A nanobody against a putative ORFan protein from Tupanvirus

Target, a putative ORFan from Tupanvirus: MDYYHKYKKYKNKYLQQKGAARTVQQQYEDKLSILTERARKEIISIQFVNEILDFFKLSVQKSYDPEGMHILEDLLMSKFISDIADKKIVEPNIHQISVLIKKLNDQEYLKWYA

Starting nanobody, numbered sequentially along the chain: QVQLVETGGGLVQAGGSLRLSCAASGNIYFISSMGWYRQAPGKQRELVAAILSSGITFYADSVQGRFTISRDNAKNAVYLQMNSLTPEDTAVYFCNAGVLDDGPDLERVDYWGQGTQVTVSS

Backbone model:
Amino acid sequence: MDYYHKYKKYKNKYLQQKGAARTVQQQYEDKLSILTERARKEIISIQFVNEILDFFKLSVQKSYDPEGMHILEDLLMSKFISDIADKKIVEPNIHQISVLIKKLNDQEYLKWYA
Amino acid sequence: QVQLVETGGGLVQAGGSLRLSCAASGNIYFISSMGWYRQAPGKQRELVAAILSSGITFYADSVQGRFTISRDNAKNAVYLQMNSLTPEDTAVYFCNAGVLDDGPDLERVDYWGQGTQVTVSS
Repeated sequence: MDYYHKYKKYKNKYLQQKGAARTVQQQYEDKLSILTERARKEIISIQFVNEILDFFKLSVQKSYDPEGMHILEDLLMSKFISDIADKKIVEPNIHQISVLIKKLNDQEYLKWYA
Repeated sequence: QVQLVETGGGLVQAGGSLRLSCAASGNIYFISSMGWYRQAPGKQRELVAAILSSGITFYADSVQGRFTISRDNAKNAVYLQMNSLTPEDTAVYFCNAGVLDDGPDLERVDYWGQGTQVTVSS
């Protein structure tokens, strides 16, 4: 990694630590990262998947990270299966959460009208 | 059915402040999002601010730093504090709620208030 790339990496980290004004895209990425960390730690719930659906609905026309969205979707599915296997989620919540994850995977948030 | 009632609109001088309030009532299972949109004459309705049940907020670029959205989940209410108002903020402001029903398909429905007029004079 050359000096210019090291400089840019350090400067971006410093600005985040000092609370410098962030771009709209950076604010979006911070929020997506928060949701991703919650998915790793929390038992998957109806309310949480709905929140992710609303987050994507409210953000897709202004900010976009398709790789980060897919990472979160894959993590949700993987964590949901794990929570079921560990008996942390039982019926009817298994079915209800499955319906919402399917809506997320089918990108239904692009069809919702204001 | 869900009803949204806005209050707090009115006439204010440029540089002034207003606080909008909106409460949801009716058969409510879960409100995942609440927010404010506005429509000026001859323009399309635009998002002003939205807030998720967790407290994550969104703002239009034109209002960032001047407007603050907040939410009281226990009262099913959303508030918009509008500071440093300019004539360009003049519009009808509509409350919006994204509501999850408790049916078998967990349908998501957007509800809208009737609107409240905000007028900012020079």

All structures and binding outcomes described here were computed, not measured.

The first variant combined F30M in CDR1 with L106P and D110K in CDR3. Predicted binding was essentially unchanged, so the starting design stayed. Methionine kept the contact with target Q47 and added I46, while proline kept target Q96 and L100 and added V99. The charge reversal at 110 removed a salt bridge to target K57, a loss that was either minor or offset by new contacts.

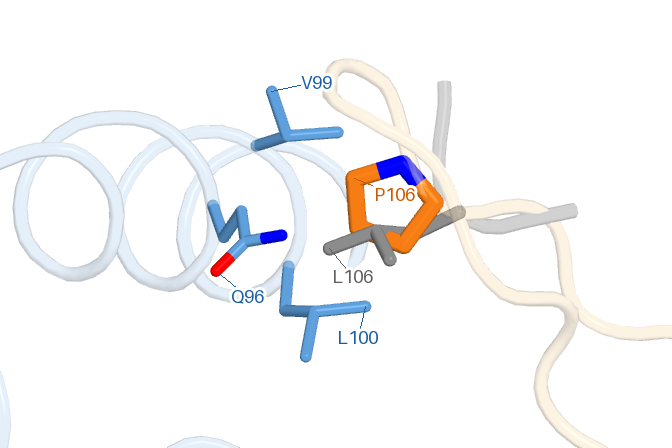
L106P beside target Q96, V99 and L100, with the old side chain gray, the new one orange and target residues blue. Each close-up shows one of several predicted models, with close polar atoms joined by dashes; the text goes by what most predictions agree on, which may be fewer bonds.

S32A in CDR1 with I56V in CDR2 came out behind the start in the prediction. Alanine lacked the hydroxyl that had hydrogen-bonded to target D54, and the shorter valine still met target K31 but no longer reached L35. Either loss could have contributed.

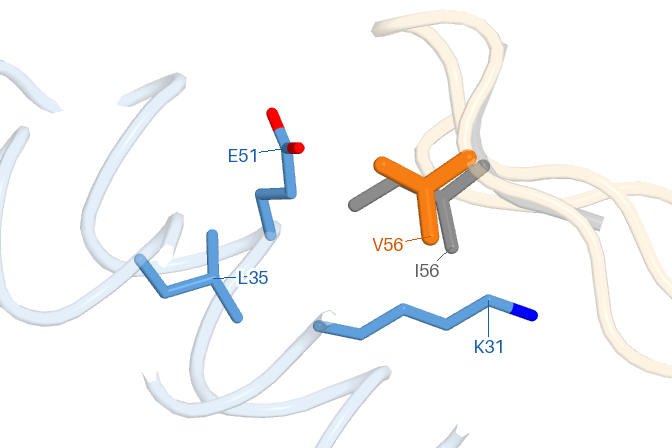
I56V with target K31, L35 and E51.

With S53N in CDR2 and R108W in CDR3, predicted binding was far weaker, and the nanobody could not be placed reliably. S53 had only grazed target E51, whereas R108 had formed a salt bridge with target D54 and lain against W112. Losing the positive charge was the likelier cause, although this pair did not isolate it.

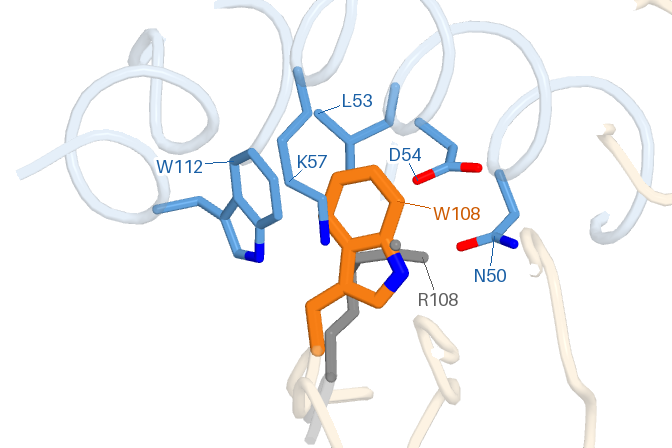
R108W with target N50, L53, D54, K57 and W112.

The single CDR1 mutation S33A improved predicted binding and gave the best design so far. Residue 33 still rested against target D54 and hydrogen-bonded to it through the backbone, an interaction that needs no serine hydroxyl. Binder S54 also gained a backbone hydrogen bond to target E51, suggesting that alanine let the neighboring loop settle more closely.

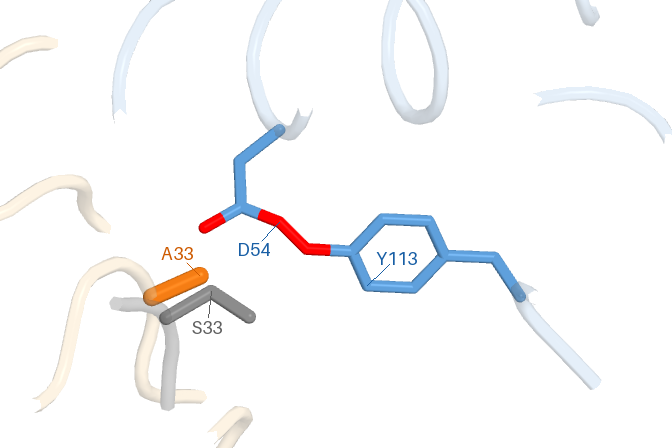
S33A with target D54 and Y113.

T57L and F58V in CDR2, together with R108V, greatly reduced predicted binding relative to the S33A design and left the binding position uncertain. T57 had made a backbone hydrogen bond to target K31, F58 had covered target F55 and L58, and R108 had bonded to target N50 and D54. The valines removed both a broad aromatic surface and a charge, so no single cause could be assigned.

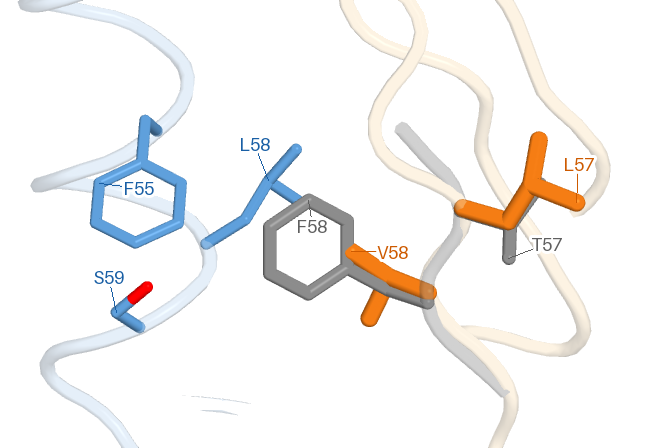
F58V and T57L, with the variant laid onto the earlier design's pose, near target F55, L58 and S59.

For S32W with the CDR2 mutation L52I, the predicted effect was strongly negative, and no dependable complex emerged. S32 had sat against target N50 and D54, where tryptophan may have been too bulky. L52 had lain across target E51, D54 and F55, and isoleucine, which branches nearer the backbone, may have fitted that surface poorly.

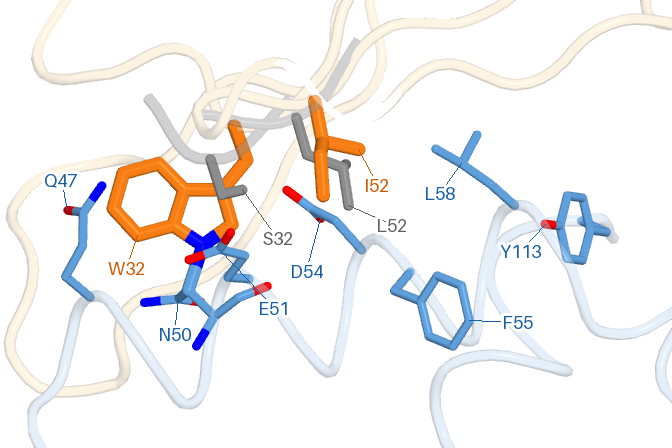
S32W and L52I with target Q47, N50, E51, D54, F55, L58 and Y113.

A variant carrying S54L and F58W in CDR2 and L100I in CDR3 fell far behind in the prediction. Leucine at 54 touched target E51 but lost the hydrogen bonds that serine had made to it. Tryptophan kept target L58 and reached Y28 and K62, but left F55, while isoleucine settled against target N50. The new contacts apparently did not repay the lost ones.

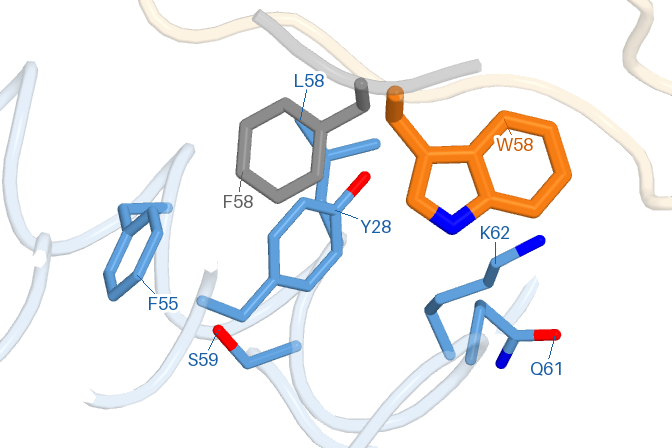
F58W with target Y28, F55, L58, S59, Q61 and K62.

R108Y alone made predicted binding much weaker, with no reliable placement on the target. Arginine had supplied a hydrogen bond to target N50, a salt bridge to D54 and contact with W112. Tyrosine can hydrogen-bond and lie against a ring, but it cannot pair a positive charge with aspartate. That charge was probably central, since the tryptophan and valine variants had also lost their placement.

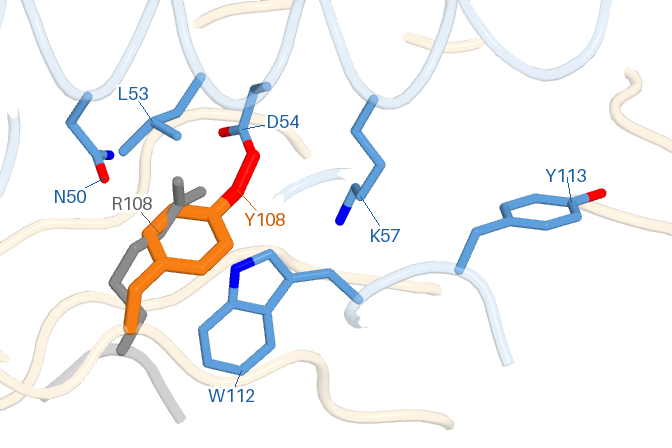
R108Y with target N50, L53, D54, K57, W112 and Y113.

Predicted binding was reduced by L52V. Valine retained target E51 but fell short of D54 and F55, and binder S54 lost its backbone hydrogen bond to E51. Together with the isoleucine variant, this suggested that the position needed the shape and reach of leucine as well as its hydrophobicity.

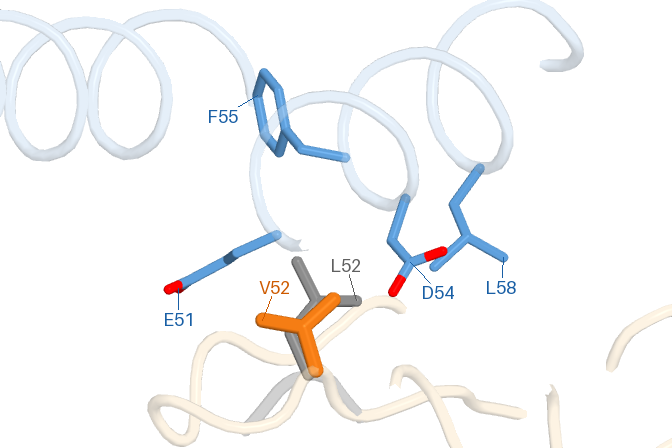
L52V with target E51, D54, F55 and L58.

F30G and S32G in CDR1, combined with D105L in CDR3, came out ahead in the prediction and joined S33A in the best design so far. The glycines largely gave up contacts with target Q47, N50 and D54, so the S32 hydrogen bond was dispensable here. Residue 105, previously without a lasting contact, made a backbone hydrogen bond to target K103. Binder E107 gained a salt bridge to the same lysine, and binder L106 reached target V99. Better seating of CDR3 may explain the gain, but no mutation could be credited individually.

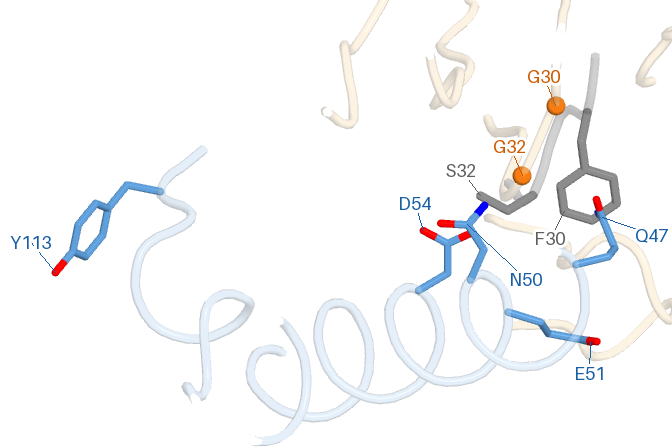
S32G and F30G with target Q47, N50, E51, D54 and Y113.

L106I weakened predicted binding. Leucine had nestled against target Q96, V99 and L100, whereas isoleucine met I46 instead, and binder L105 and E107 both lost their bonds to target K103. The altered branching seemed to displace the loop. Proline, in the earlier neutral combination, had stayed on the same patch as leucine.

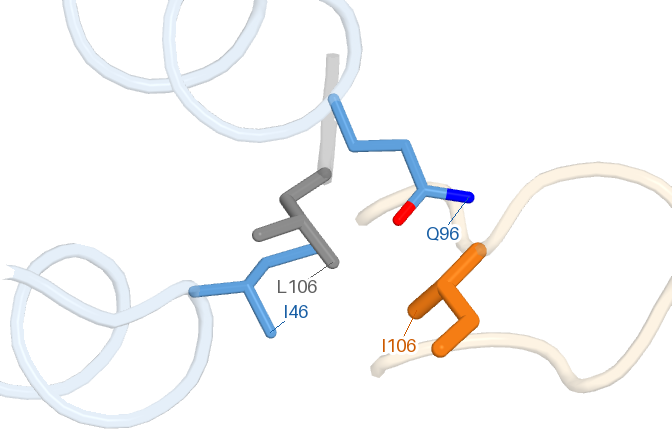
L106I with target I46 and Q96, the old binder laid onto the new pose.

With Y29F in CDR1 and I56L, predicted binding was stronger, and both were carried into the best design so far. Phenylalanine gave up a hydrogen bond to target Q96. Leucine kept target K31 and L35 and added I34, while binder F58 gained target Y28 and K31, and framework Q64 hydrogen-bonded to target Q27. Fuller coverage of this helix was a plausible explanation, consistent with the poorer valine variant, though position 56 was never changed alone.

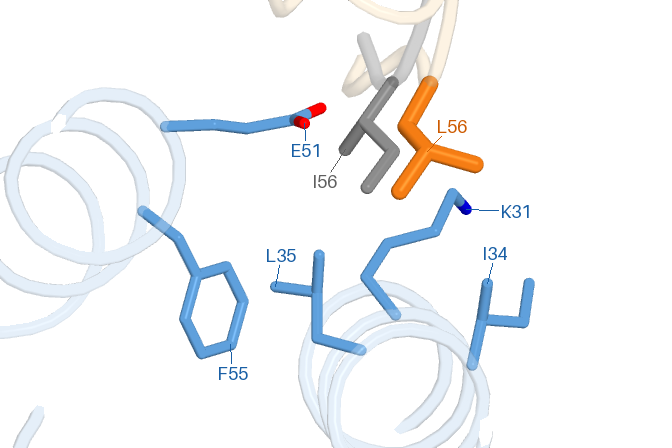
I56L with target K31, I34, L35, E51 and F55.

L105N left predicted binding about the same, and leucine was retained. Both residues bonded to target K103 through the backbone, which probably explained why a polar side chain served as well as a nonpolar one.

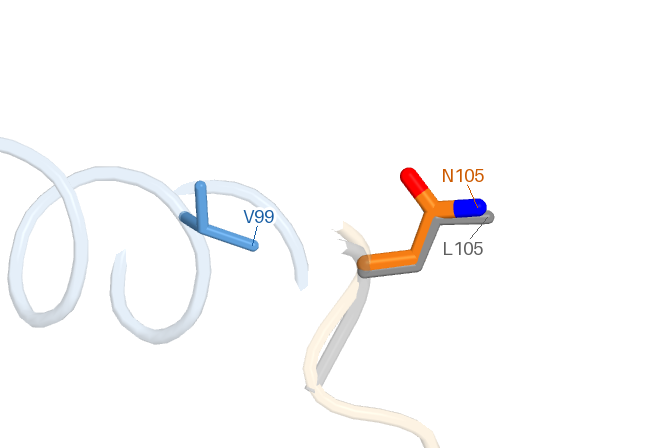
L105N near target V99.

The CDR1 mutation I31P had no clear predicted effect and was not kept. Isoleucine had made no lasting contact, and proline only brushed target N50, so this position appeared to contribute little directly.

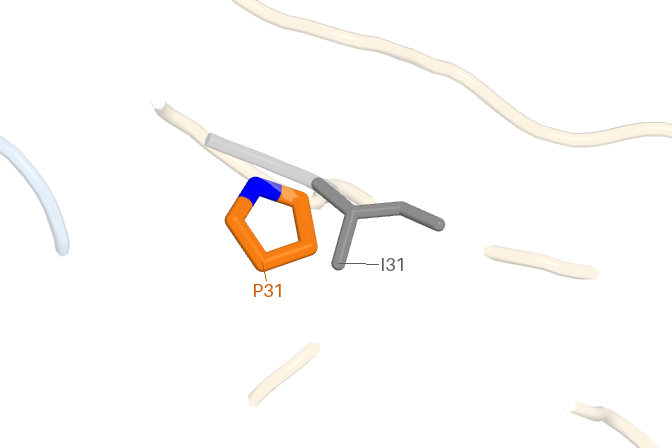
I31P, with no target residue close enough to be drawn.

S53K with L100A sharply reduced predicted binding. Serine had lightly touched target Q47 and E51, and lysine found no stable partner. Binder L100 had skimmed target I46, N50 and L100, of which alanine kept only N50. Farther away, binder F58 lost target Y28 and binder Q64 lost target Q27, hinting at a shift of the nanobody, but the slight local contacts did not explain so large a drop.

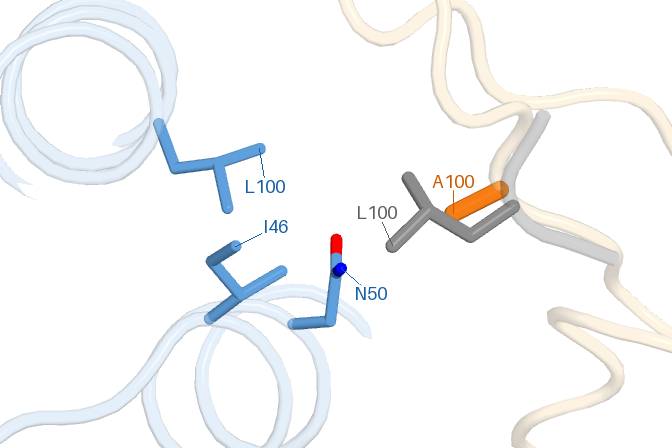
Binder L100A with target I46, N50 and L100.

After L100M, predicted binding was effectively unchanged, and the mutation was not adopted. The flexible methionine lay more firmly against target I46, N50 and L100, but binder L106 lost target V99, so one contact may simply have been traded for another.

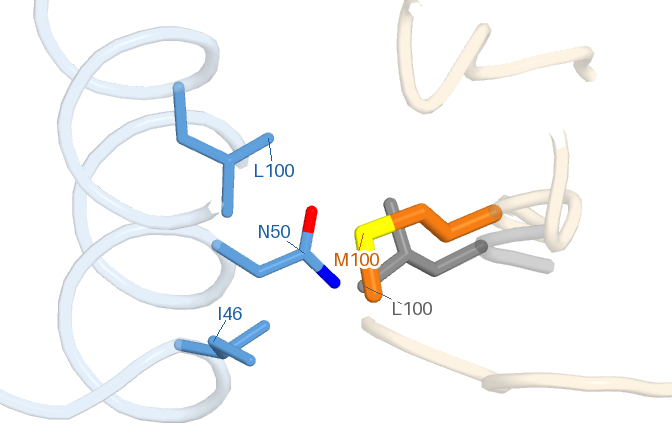
Binder L100M with target I46, N50 and L100.

The best design overall carried Y29F, F30G, S32G, S33A, I56L and D105L. Its predicted binding was far stronger than that of the start, and its interface was modelled with confidence.

Final nanobody: QVQLVETGGGLVQAGGSLRLSCAASGNIFGIGAMGWYRQAPGKQRELVAAILSSGLTFYADSVQGRFTISRDNAKNAVYLQMNSLTPEDTAVYFCNAGVLDDGPLLERVDYWGQGTQVTVSS

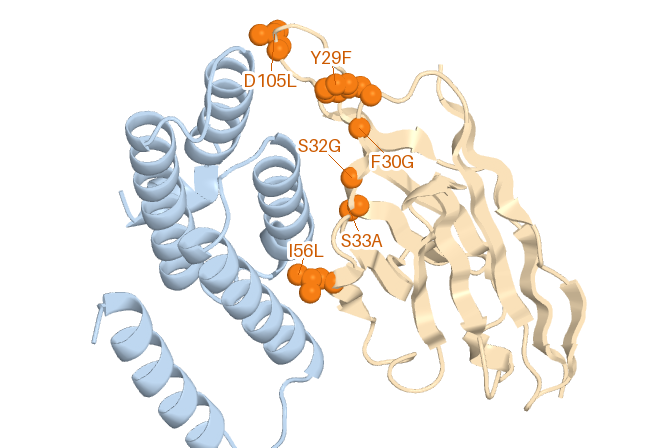
The final complex, with the target pale blue, the binder pale orange and side chains that differ from the start as orange spheres.

The predictions favored a binder organized around target D54, with arginine at 108 supplying the salt bridge and alanine at 33 presenting a backbone hydrogen bond. In CDR2 they favored leucine at 52 against target E51 and D54, serine at 54 bonding to E51, leucine at 56 against K31, I34 and L35, and phenylalanine at 58 across Y28, K31, F55 and L58. In CDR3, leucine at 106 suited target Q96, V99 and L100, while residue 105 held target K103 through its backbone and accepted leucine or asparagine. Binder D110 paired with target K57 but was not shown to be essential, and glycines sufficed at 30 and 32.

The clearest changes to avoid were an uncharged residue at 108, valine at 52 and isoleucine at 106, each of which reduced predicted binding in a single mutation. Enlarging residues 32, 53 or 54, or replacing F58, also accompanied large predicted losses, though only in combinations.